# Designing a binder for a cold shock protein

A tryptophan lies exposed on the strands of this target, a CspA-family cold shock protein from Corynebacterium otitidis. Around it are other aromatic rings and charged side chains, including a loop with neighbouring arginines. A 63-residue minibinder meets this surface with two helices.

Target sequence: MPRGKVKWYDADKGFGFASNPGFEDVYIGKQVLPEGVDELFPGQRVEFDFASGRRGPQALRLAVLDKPRTPHHKHSPEELNSMIEDVVRLLEGGVQSQLRNGRFPGRKEGEQVAEILRAIAAELDR

Starting binder: SEIEEIIEELYEIYNRTWRALSRIYDYLEENGESEEYLEIVKEAMIELYESDDEEIAELEKLL

Computed backbone of the complex, before any changes:
């Protein structure tokens, strides 16, 4: 079965398209989504078969190969840079000094830093 | 029929236009362009698909 990548999927309209390298885009209707999958996100890798149609290929079956990813930026570049500056200050000013002294940060401090790091990672990992 | 010929022409125009938009989308994505530009092209592709679908459906009523 051919493999491609979700180009986009609009859950409100119930359709989207996948790229099929070297070939035409493949239409994805909501009726071919796997059980428990209500939408797709750009960049998800998919495996499908398809039939020719008047508007090009249409998926007959679809399997999602990748975990869902968050395709849209939740933060502007300026906001993301500010978050990075903040976490750098927290790491340098608190976490690293404690680690150099053989101590781990407290649970509340650790949770705060981890939350910011996860948000930054989600924005950078698209 | 003349209506069937018009329908075929609409599909040909749709497919050519789609290929152009798809190439633009792929270029923007591959070059790391902002999400805003990708969304603009996505919206154009949706509009093309839906308007073609509506036009074809109306013409088919005349057959």
């Amino acid at each position: 079965m051919p493999r491609g990548k979700v180009k986009w999927y609009d859950a409100d309209k119930g359709f989207g398209f996948a790229s099929n390298p070297g070939f035409e885009d493949v239409y994805i209707g909501k009726q071919v989504l796997p059980e428990g999958v209500d939408e797709l996100f750009p960049g998800q890798r998919v495996e499908f078969d398809f039939a020719s149609g008047r508007r090009g290929p249409q998926a007959l079956r679809l399997a999602v190969l990748d975990k869902p990813r968050t395709p849209h930026h939740k933060h502007s570049p300026e906001e993301l840079n500010s978050m990075i500056e903040d976490v750098v200050r927290l790491l340098e000013g608190g976490v690293q000094s404690q680690l150099r002294n053989g101590r781990f940060p407290g649970r509340k401090e650790g949770e705060q830093v981890a939350e910011i790091l996860r948000a930054i990672a989600a924005e950078l990992d698209r | 029929s003349e209506i069937e010929e018009i329908i075929e022409e609409l599909y040909e125009i749709y497919n050519r236009t789609w290929r152009a938009l798809s190439r633009i989308y792929d270029y923007l994505e591959e070059n790391g362009e902002s999400e805003e530009y990708l969304e603009i092209v996505k919206e154009a592709m949706i509009e093309l698909y839906e308007s073609d679908d509506e036009e074809i459906a109306e013409l088919e009523k005349l057959l």

All structures and outcomes here come from computation, not from experiment. Each round mutates the binder and compares the variant with the best design so far, which stays in place unless a mutation is said to be kept.

## The aromatic face and the arginine loop

Round 1 makes Y25->A on the first helix, where the tyrosine rests against target K7 and W8 and hydrogen-bonds to the K7 backbone. Does this reduce predicted affinity? Yes, sharply. The variant has no reliable modelled placement, probably because a methyl group cannot cover the surface that the ring did.

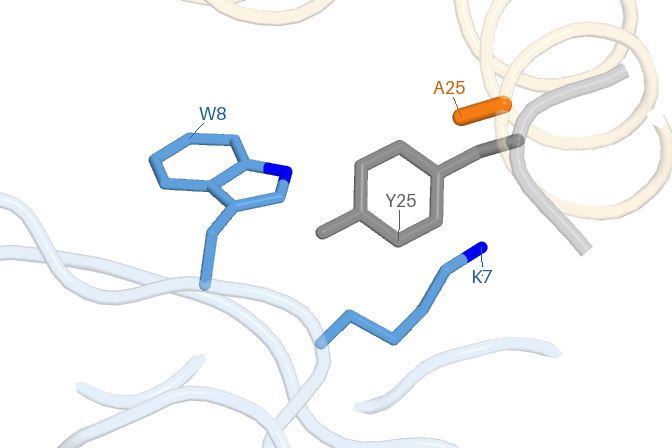
Y25->A near target K7 and W8, with the old side chain in gray, the new one in orange and target residues in blue. Only one of the repeated predictions is pictured each time, with dashes for its possible hydrogen bonds; the description keeps to bonds found in a majority of the models.

Round 2 tries Y49->E on the second helix. This tyrosine lies against target F15, F17, Y27 and R55 and hydrogen-bonds to R55. Does the mutation reduce predicted binding? Yes, greatly, and no convincing complex emerges. A carboxylate is presumably a poor substitute among aromatic rings, even with an arginine nearby.

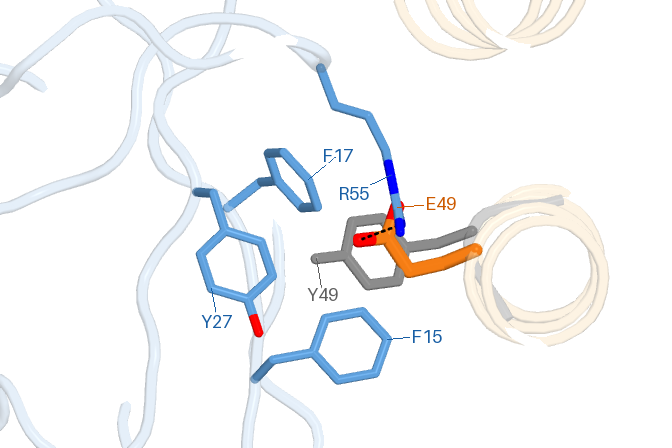
Y49->E with target F15, F17, Y27 and R55.

In round 3, N15->D replaces a first-helix amide that hydrogen-bonds to the backbone of target R54 and touches R55. Does this favour binding or disfavour it? The prediction disfavours it. Aspartate makes no lasting contact, perhaps because it cannot donate a hydrogen bond as asparagine can.

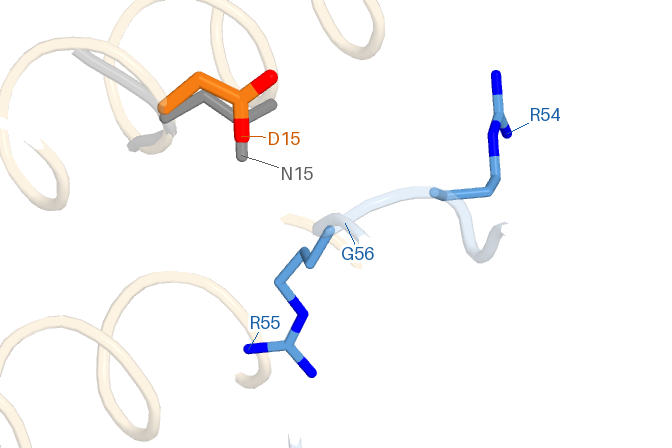
N15->D with target R54, R55 and G56.

Round 4 combines S22->G, Y49->F and E50->Q. Binder S22 hydrogen-bonds to target K7 and D25, Y49 sits in the aromatic patch, and E50 forms a salt bridge with target K13. Does the variant retain, exceed or fall short of the best design so far? Its predicted binding falls far short, with no dependable pose. Each mutation removes a hydroxyl or a charge, and their effects cannot be separated.

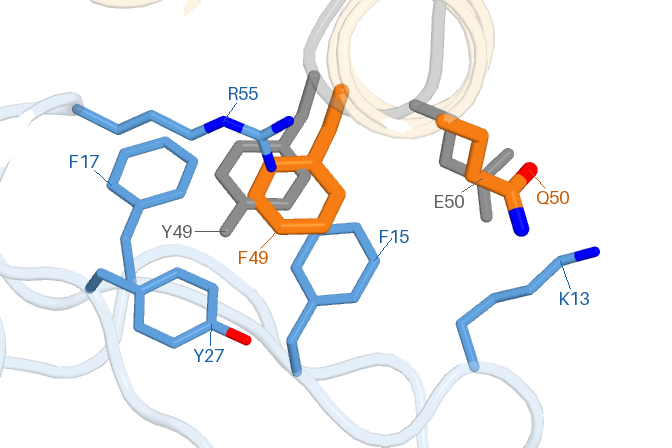
Y49->F and E50->Q with target K13, F15, F17, Y27 and R55.

Round 5 makes D52->N, at a second-helix aspartate salt-bridged to target R55. True or false: this boosts affinity? True, predicted affinity goes up, and the mutation is kept. Asparagine hydrogen-bonds to R55, while binder K42 now touches target D10 and E43 approaches that same acid. Binder D53 still supplies a negative charge for R55, so a neutral neighbour may ease the crowding of acids.

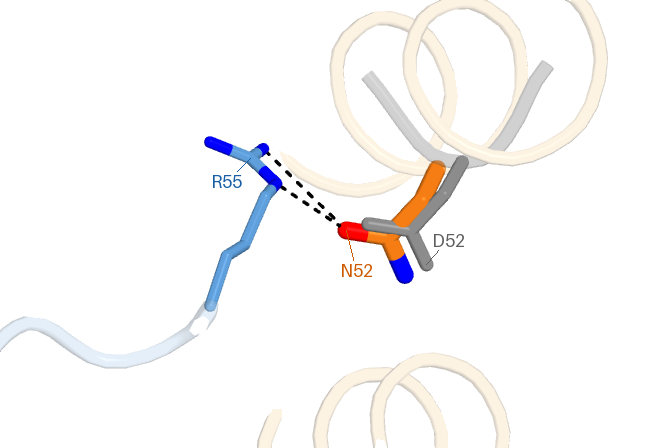
D52->N beside target R55.

## Large side chains across both helices

Round 6 pairs Y11->W with Y25->W. Binder Y11 leans on target R54 and R55, and Y25 on K7 and W8. Does the pair reduce affinity? Yes, predicted affinity drops steeply. Both tryptophans keep those partners, and W25 reaches target P42 but lacks the backbone hydrogen bond. Binder E8, Y14 and N15 lose interactions with the arginine loop, suggesting that extra bulk at 11 disturbs it, though neither mutation is isolated.

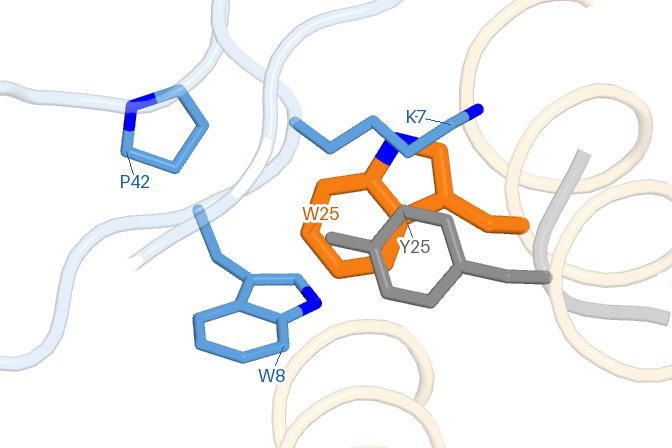
Y25->W with target K7, W8 and P42.

Round 7 tests I46->Q on the second helix, where isoleucine nestles among target W8, D10, K13 and F15. Does it reduce predicted binding? Yes, by a wide margin. Glutamine hydrogen-bonds to D10 but leaves F15, and binder K42 loses its salt bridge to D10. A branched hydrocarbon probably fills this spot better than a polar chain.

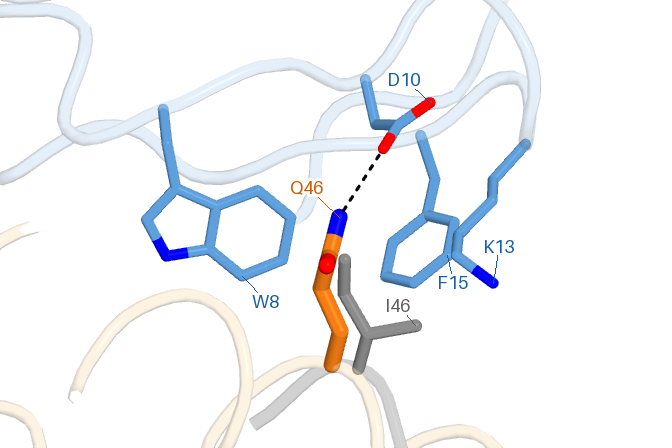
I46->Q among target W8, D10, K13 and F15.

Round 8 brings W18->F, K42->A and Y49->F. Binder W18 touches target W8 and F17 and hydrogen-bonds to D25, K42 meets W8 and pairs with D10, and Y49 covers the aromatic patch. Is binding favoured or disfavoured? Disfavoured, in the model. F18 keeps only F17, A42 keeps only W8, and F49 slips off F17. Any of these losses could contribute.

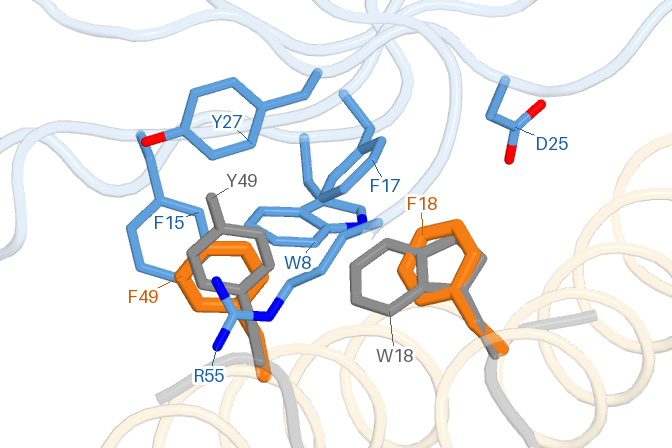
Y49->F and W18->F with target W8, F15, F17, D25, Y27 and R55.

Round 9 applies E8->W, E35->Q and I46->K. Binder E8 pairs with target R54, E35 hydrogen-bonds to target H72, and I46 sits between W8 and F15. Is binding retained, exceeded or diminished? It is predicted to be greatly diminished, and the binder finds no trustworthy position. A charge in the isoleucine's place is a plausible cause, but the other mutations may share responsibility.

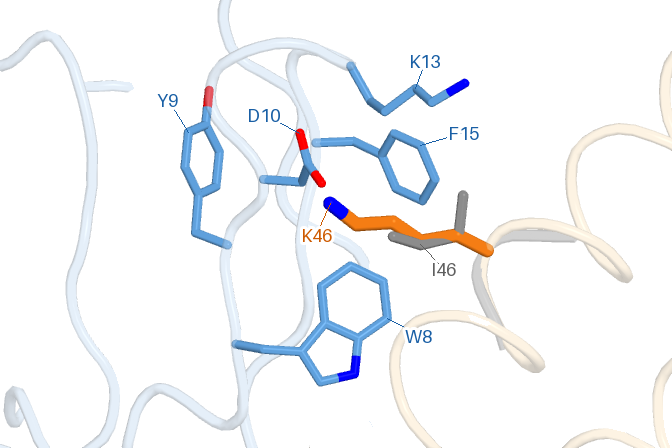
I46->K, laid onto the earlier design's pose, with target W8, Y9, D10, K13 and F15.

## The charged rim

Round 10 tries N52->F, replacing the amide that hydrogen-bonds to target R55. True or false: affinity rises? False; predicted affinity falls a long way. The ring lies against R55 and binder Y49 gains hydrogen bonds to it, but D53 no longer nestles against it. A small polar group seems to suit this position better.

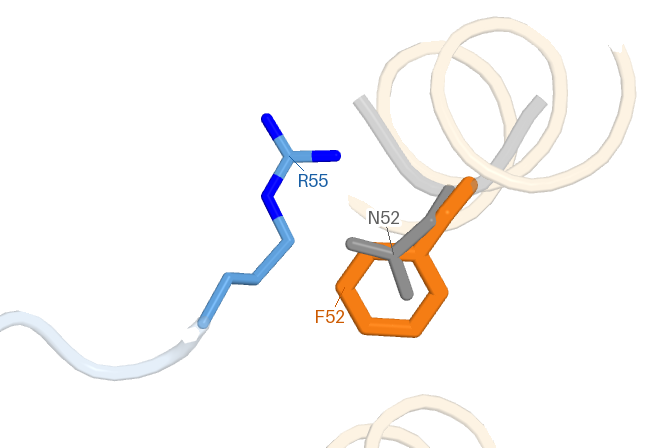
N52->F beside target R55.

Round 11 makes E50->R, at the glutamate paired with target K13. Does this reduce affinity? Yes, the computed decrease is large. Arginine finds no stable partner, binder S22 loses its bond to target K7, and Y49 leaves F17. The likely reason is that attraction to K13 becomes repulsion.

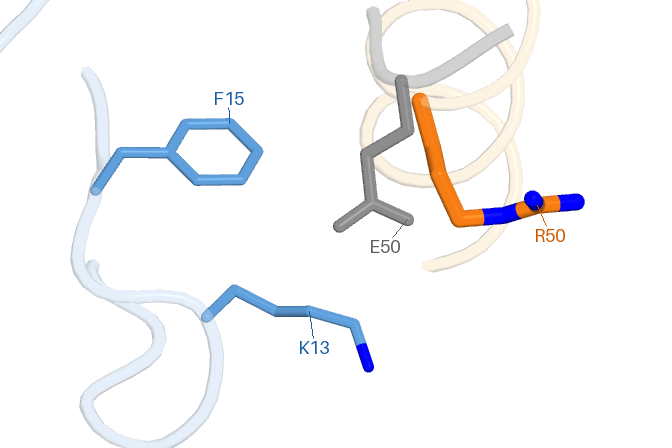
E50->R near target K13 and F15.

Round 12 joins Y25->F, E35->M and E50->Y, whose original residues meet target K7 and W8, H72, and K13 respectively. Do they reduce predicted binding? Yes, severely. All stay against their partners, and Y50 adds target F15, but the hydrogen bonds at 25 and 35 and the salt bridge at 50 disappear. Added packing apparently does not make up for the polar interactions.

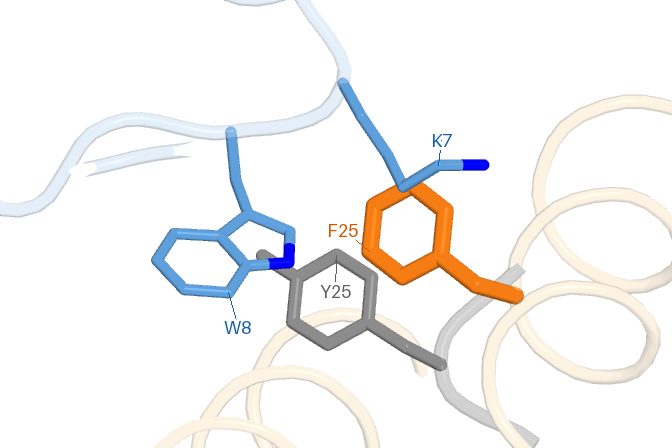
Y25->F with target K7 and W8.

## Around the target's tryptophan

Round 13 makes W18->N and E35->Q. Binder W18 spans target W8, F17 and D25, while E35 bonds to H72. Does the pair favour binding or disfavour it? The prediction favours it, and both are kept. N18 only grazes F17, and Q35 has no persistent contact. Binder N15 gains a hydrogen bond to the backbone of target G56 and M45 reaches F17, while E8, S22 and Y49 each give up an interaction. The contacts do not readily explain the gain.

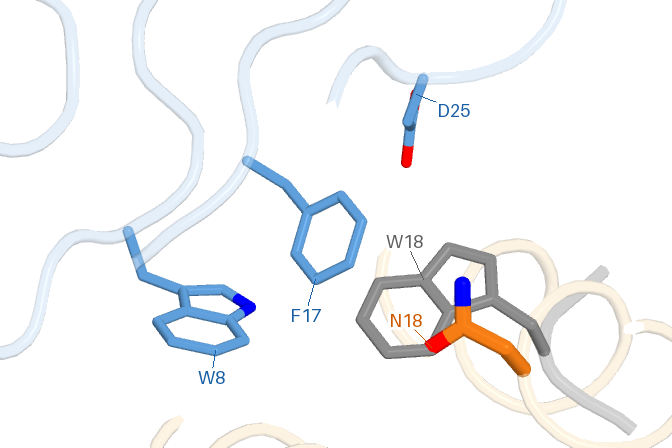
W18->N with target W8, F17 and D25.

Round 14 combines L10->A, Y25->W and M45->Q. Binder L10 has no regular target partner, Y25 meets K7 and W8, and M45 touches W8 and F17. Does the variant retain, exceed or fall short of the best design so far? Its predicted binding exceeds it, so all three carry forward. A10 stays out of the interface, W25 covers K7 and W8, and Q45 hydrogen-bonds to W8 while lying against it. That bond may help, though credit cannot be assigned. Round 6 evidently did not rule out tryptophan at 25.

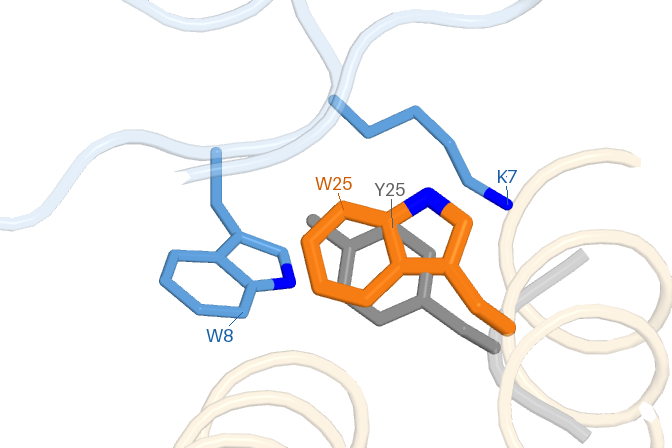
Y25->W against target K7 and W8.

Round 15 tests W25->Q, E39->L and D53->G. Binder W25 covers target K7 and W8, E39 has no settled contact, and D53 is salt-bridged to R55. True or false: these boost affinity? False; modelled affinity goes down. Q25 hydrogen-bonds to K7 but leaves W8, L39 remains uninvolved, and G53 hardly reaches R55. Losing the ring, the charge pair or both probably accounts for it.

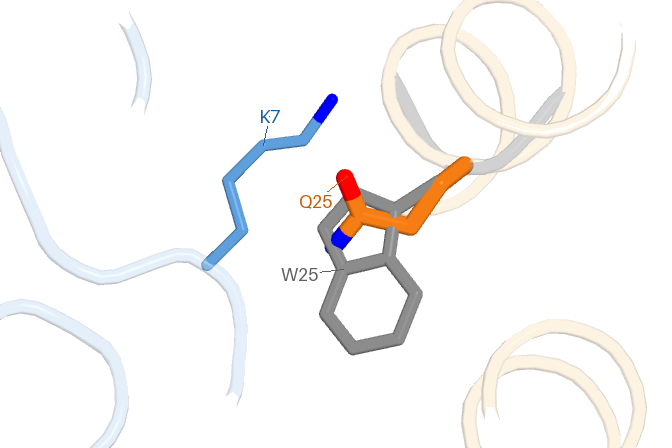
W25->Q beside target K7, with the old binder laid onto the new pose.

## The loop and the strand edges

Round 16 introduces N15->W, N18->L and K42->Y. Binder N15 bonds to the backbone of target R54 and G56, N18 brushes F17, and K42 pairs with D10 beside W8. Do they reduce predicted affinity? Yes, markedly. W15 spreads over target E24, R55, G56 and P57, L18 meets F17, and Y42 hydrogen-bonds to D10. The broader contact seems poor compensation for the lost backbone bonds and salt bridge.

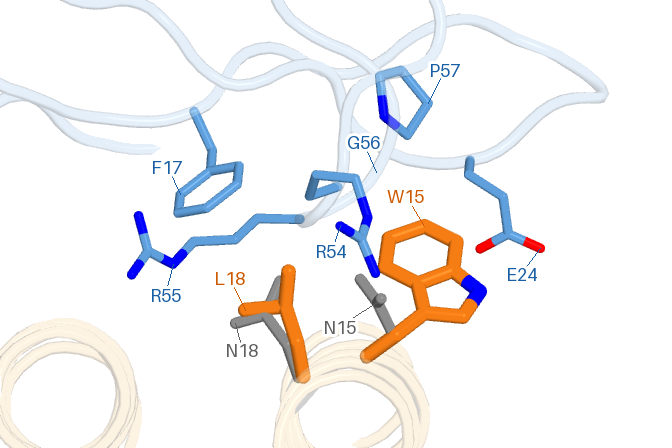
N15->W and N18->L with target F17, E24, R54, R55, G56 and P57.

Round 17 makes Y11->H and K42->M, where the tyrosine touches target R54 and R55 and the lysine touches W8 and D10. Does this reduce binding? Yes, in the prediction. H11 keeps only R54, and M42 only W8. As in rounds 8 and 16, the salt bridge to D10 is gone, which hints at its value, although it is never tested alone.

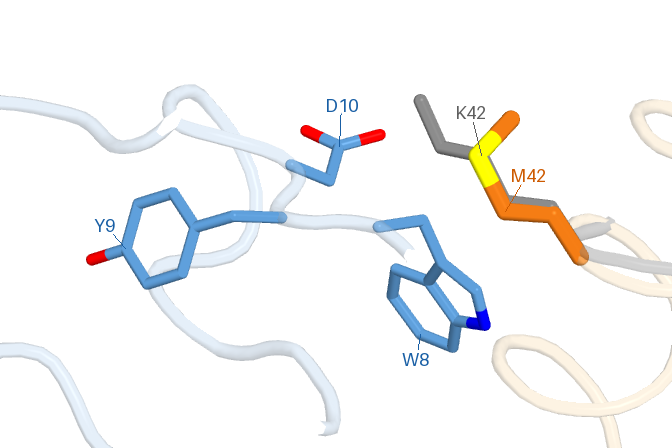
K42->M with target W8, Y9 and D10.

Round 18 pairs E8->N with Y11->F. Binder E8 is again salt-bridged to target R54, and Y11 lies along R54 and R55. Is binding favoured or disfavoured? Neither, the model suggests, and the best design so far stays. N8 hydrogen-bonds to R54 and F11 touches both arginines, so the charge and the hydroxyl appear dispensable together.

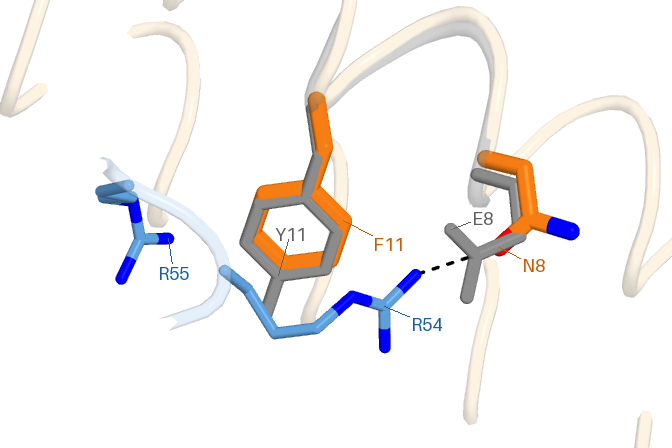
Y11->F and E8->N with target R54 and R55.

Round 19 applies W25->R, I46->Y and N52->E. Binder W25 covers target K7 and W8, I46 sits between W8 and F15, and N52 bonds to R55. Is binding retained, exceeded or diminished? It is predicted to be much diminished, with no credible docked arrangement. Repulsion from K7, crowding at 46 and a restored acid at 52 are all possible causes.

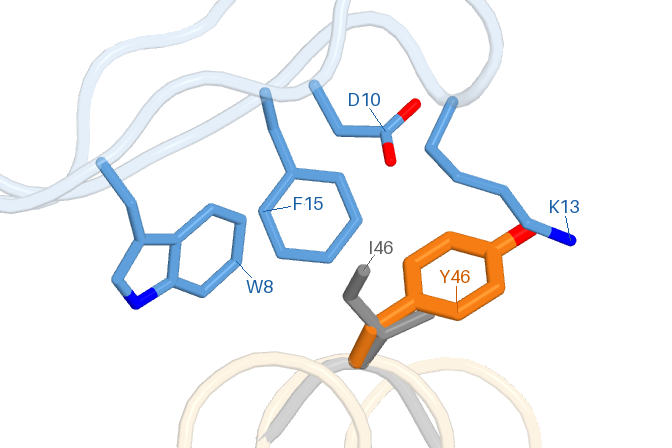
I46->Y, laid onto the earlier design's pose, with target W8, D10, K13 and F15.

## What this target wants

The best design overall comes from round 14 and carries L10->A, W18->N, Y25->W, E35->Q, M45->Q and D52->N. Its interface is confidently modelled, and its predicted binding is far better than the starting binder's.

Final binder: SEIEEIIEEAYEIYNRTNRALSRIWDYLEENGESQEYLEIVKEAQIELYESNDEEIAELEKLL

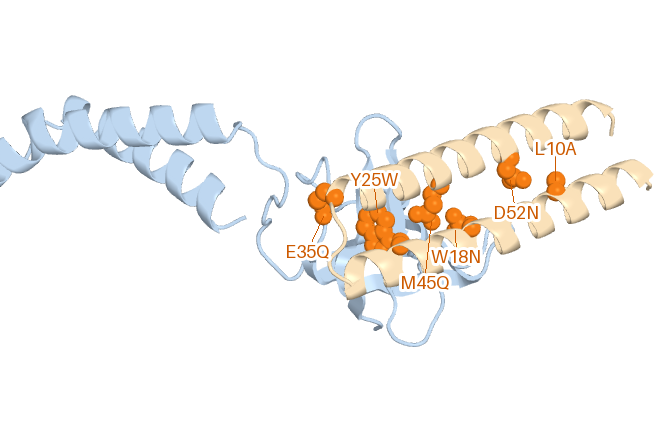
The final complex, with the target in pale blue, the binder in pale orange and side chains that differ from the start as orange spheres.

The predictions favour a large aromatic at binder position 25 over target K7 and W8, isoleucine at 46 between W8 and F15, and tyrosine at 49 against F15, Y27 and R55. Around this core, they favour an acid at 50 for target K13 and small neutral amides at 15 and 52 for the arginine loop.

Combined mutations give weaker support to binder K42 for target D10, D53 for R55, Q45 for W8, and tyrosine or phenylalanine at 11. Positions 18 and 35 can give up their original contacts, at least together.

The choices to avoid, on these predictions, are alanine at 25, polar or charged replacements at 46 and 49, aspartate at 15, a positive charge at 50 and a bulky ring at 52. Extra contact is no guarantee of improvement, especially when it costs a well-placed hydrogen bond or salt bridge.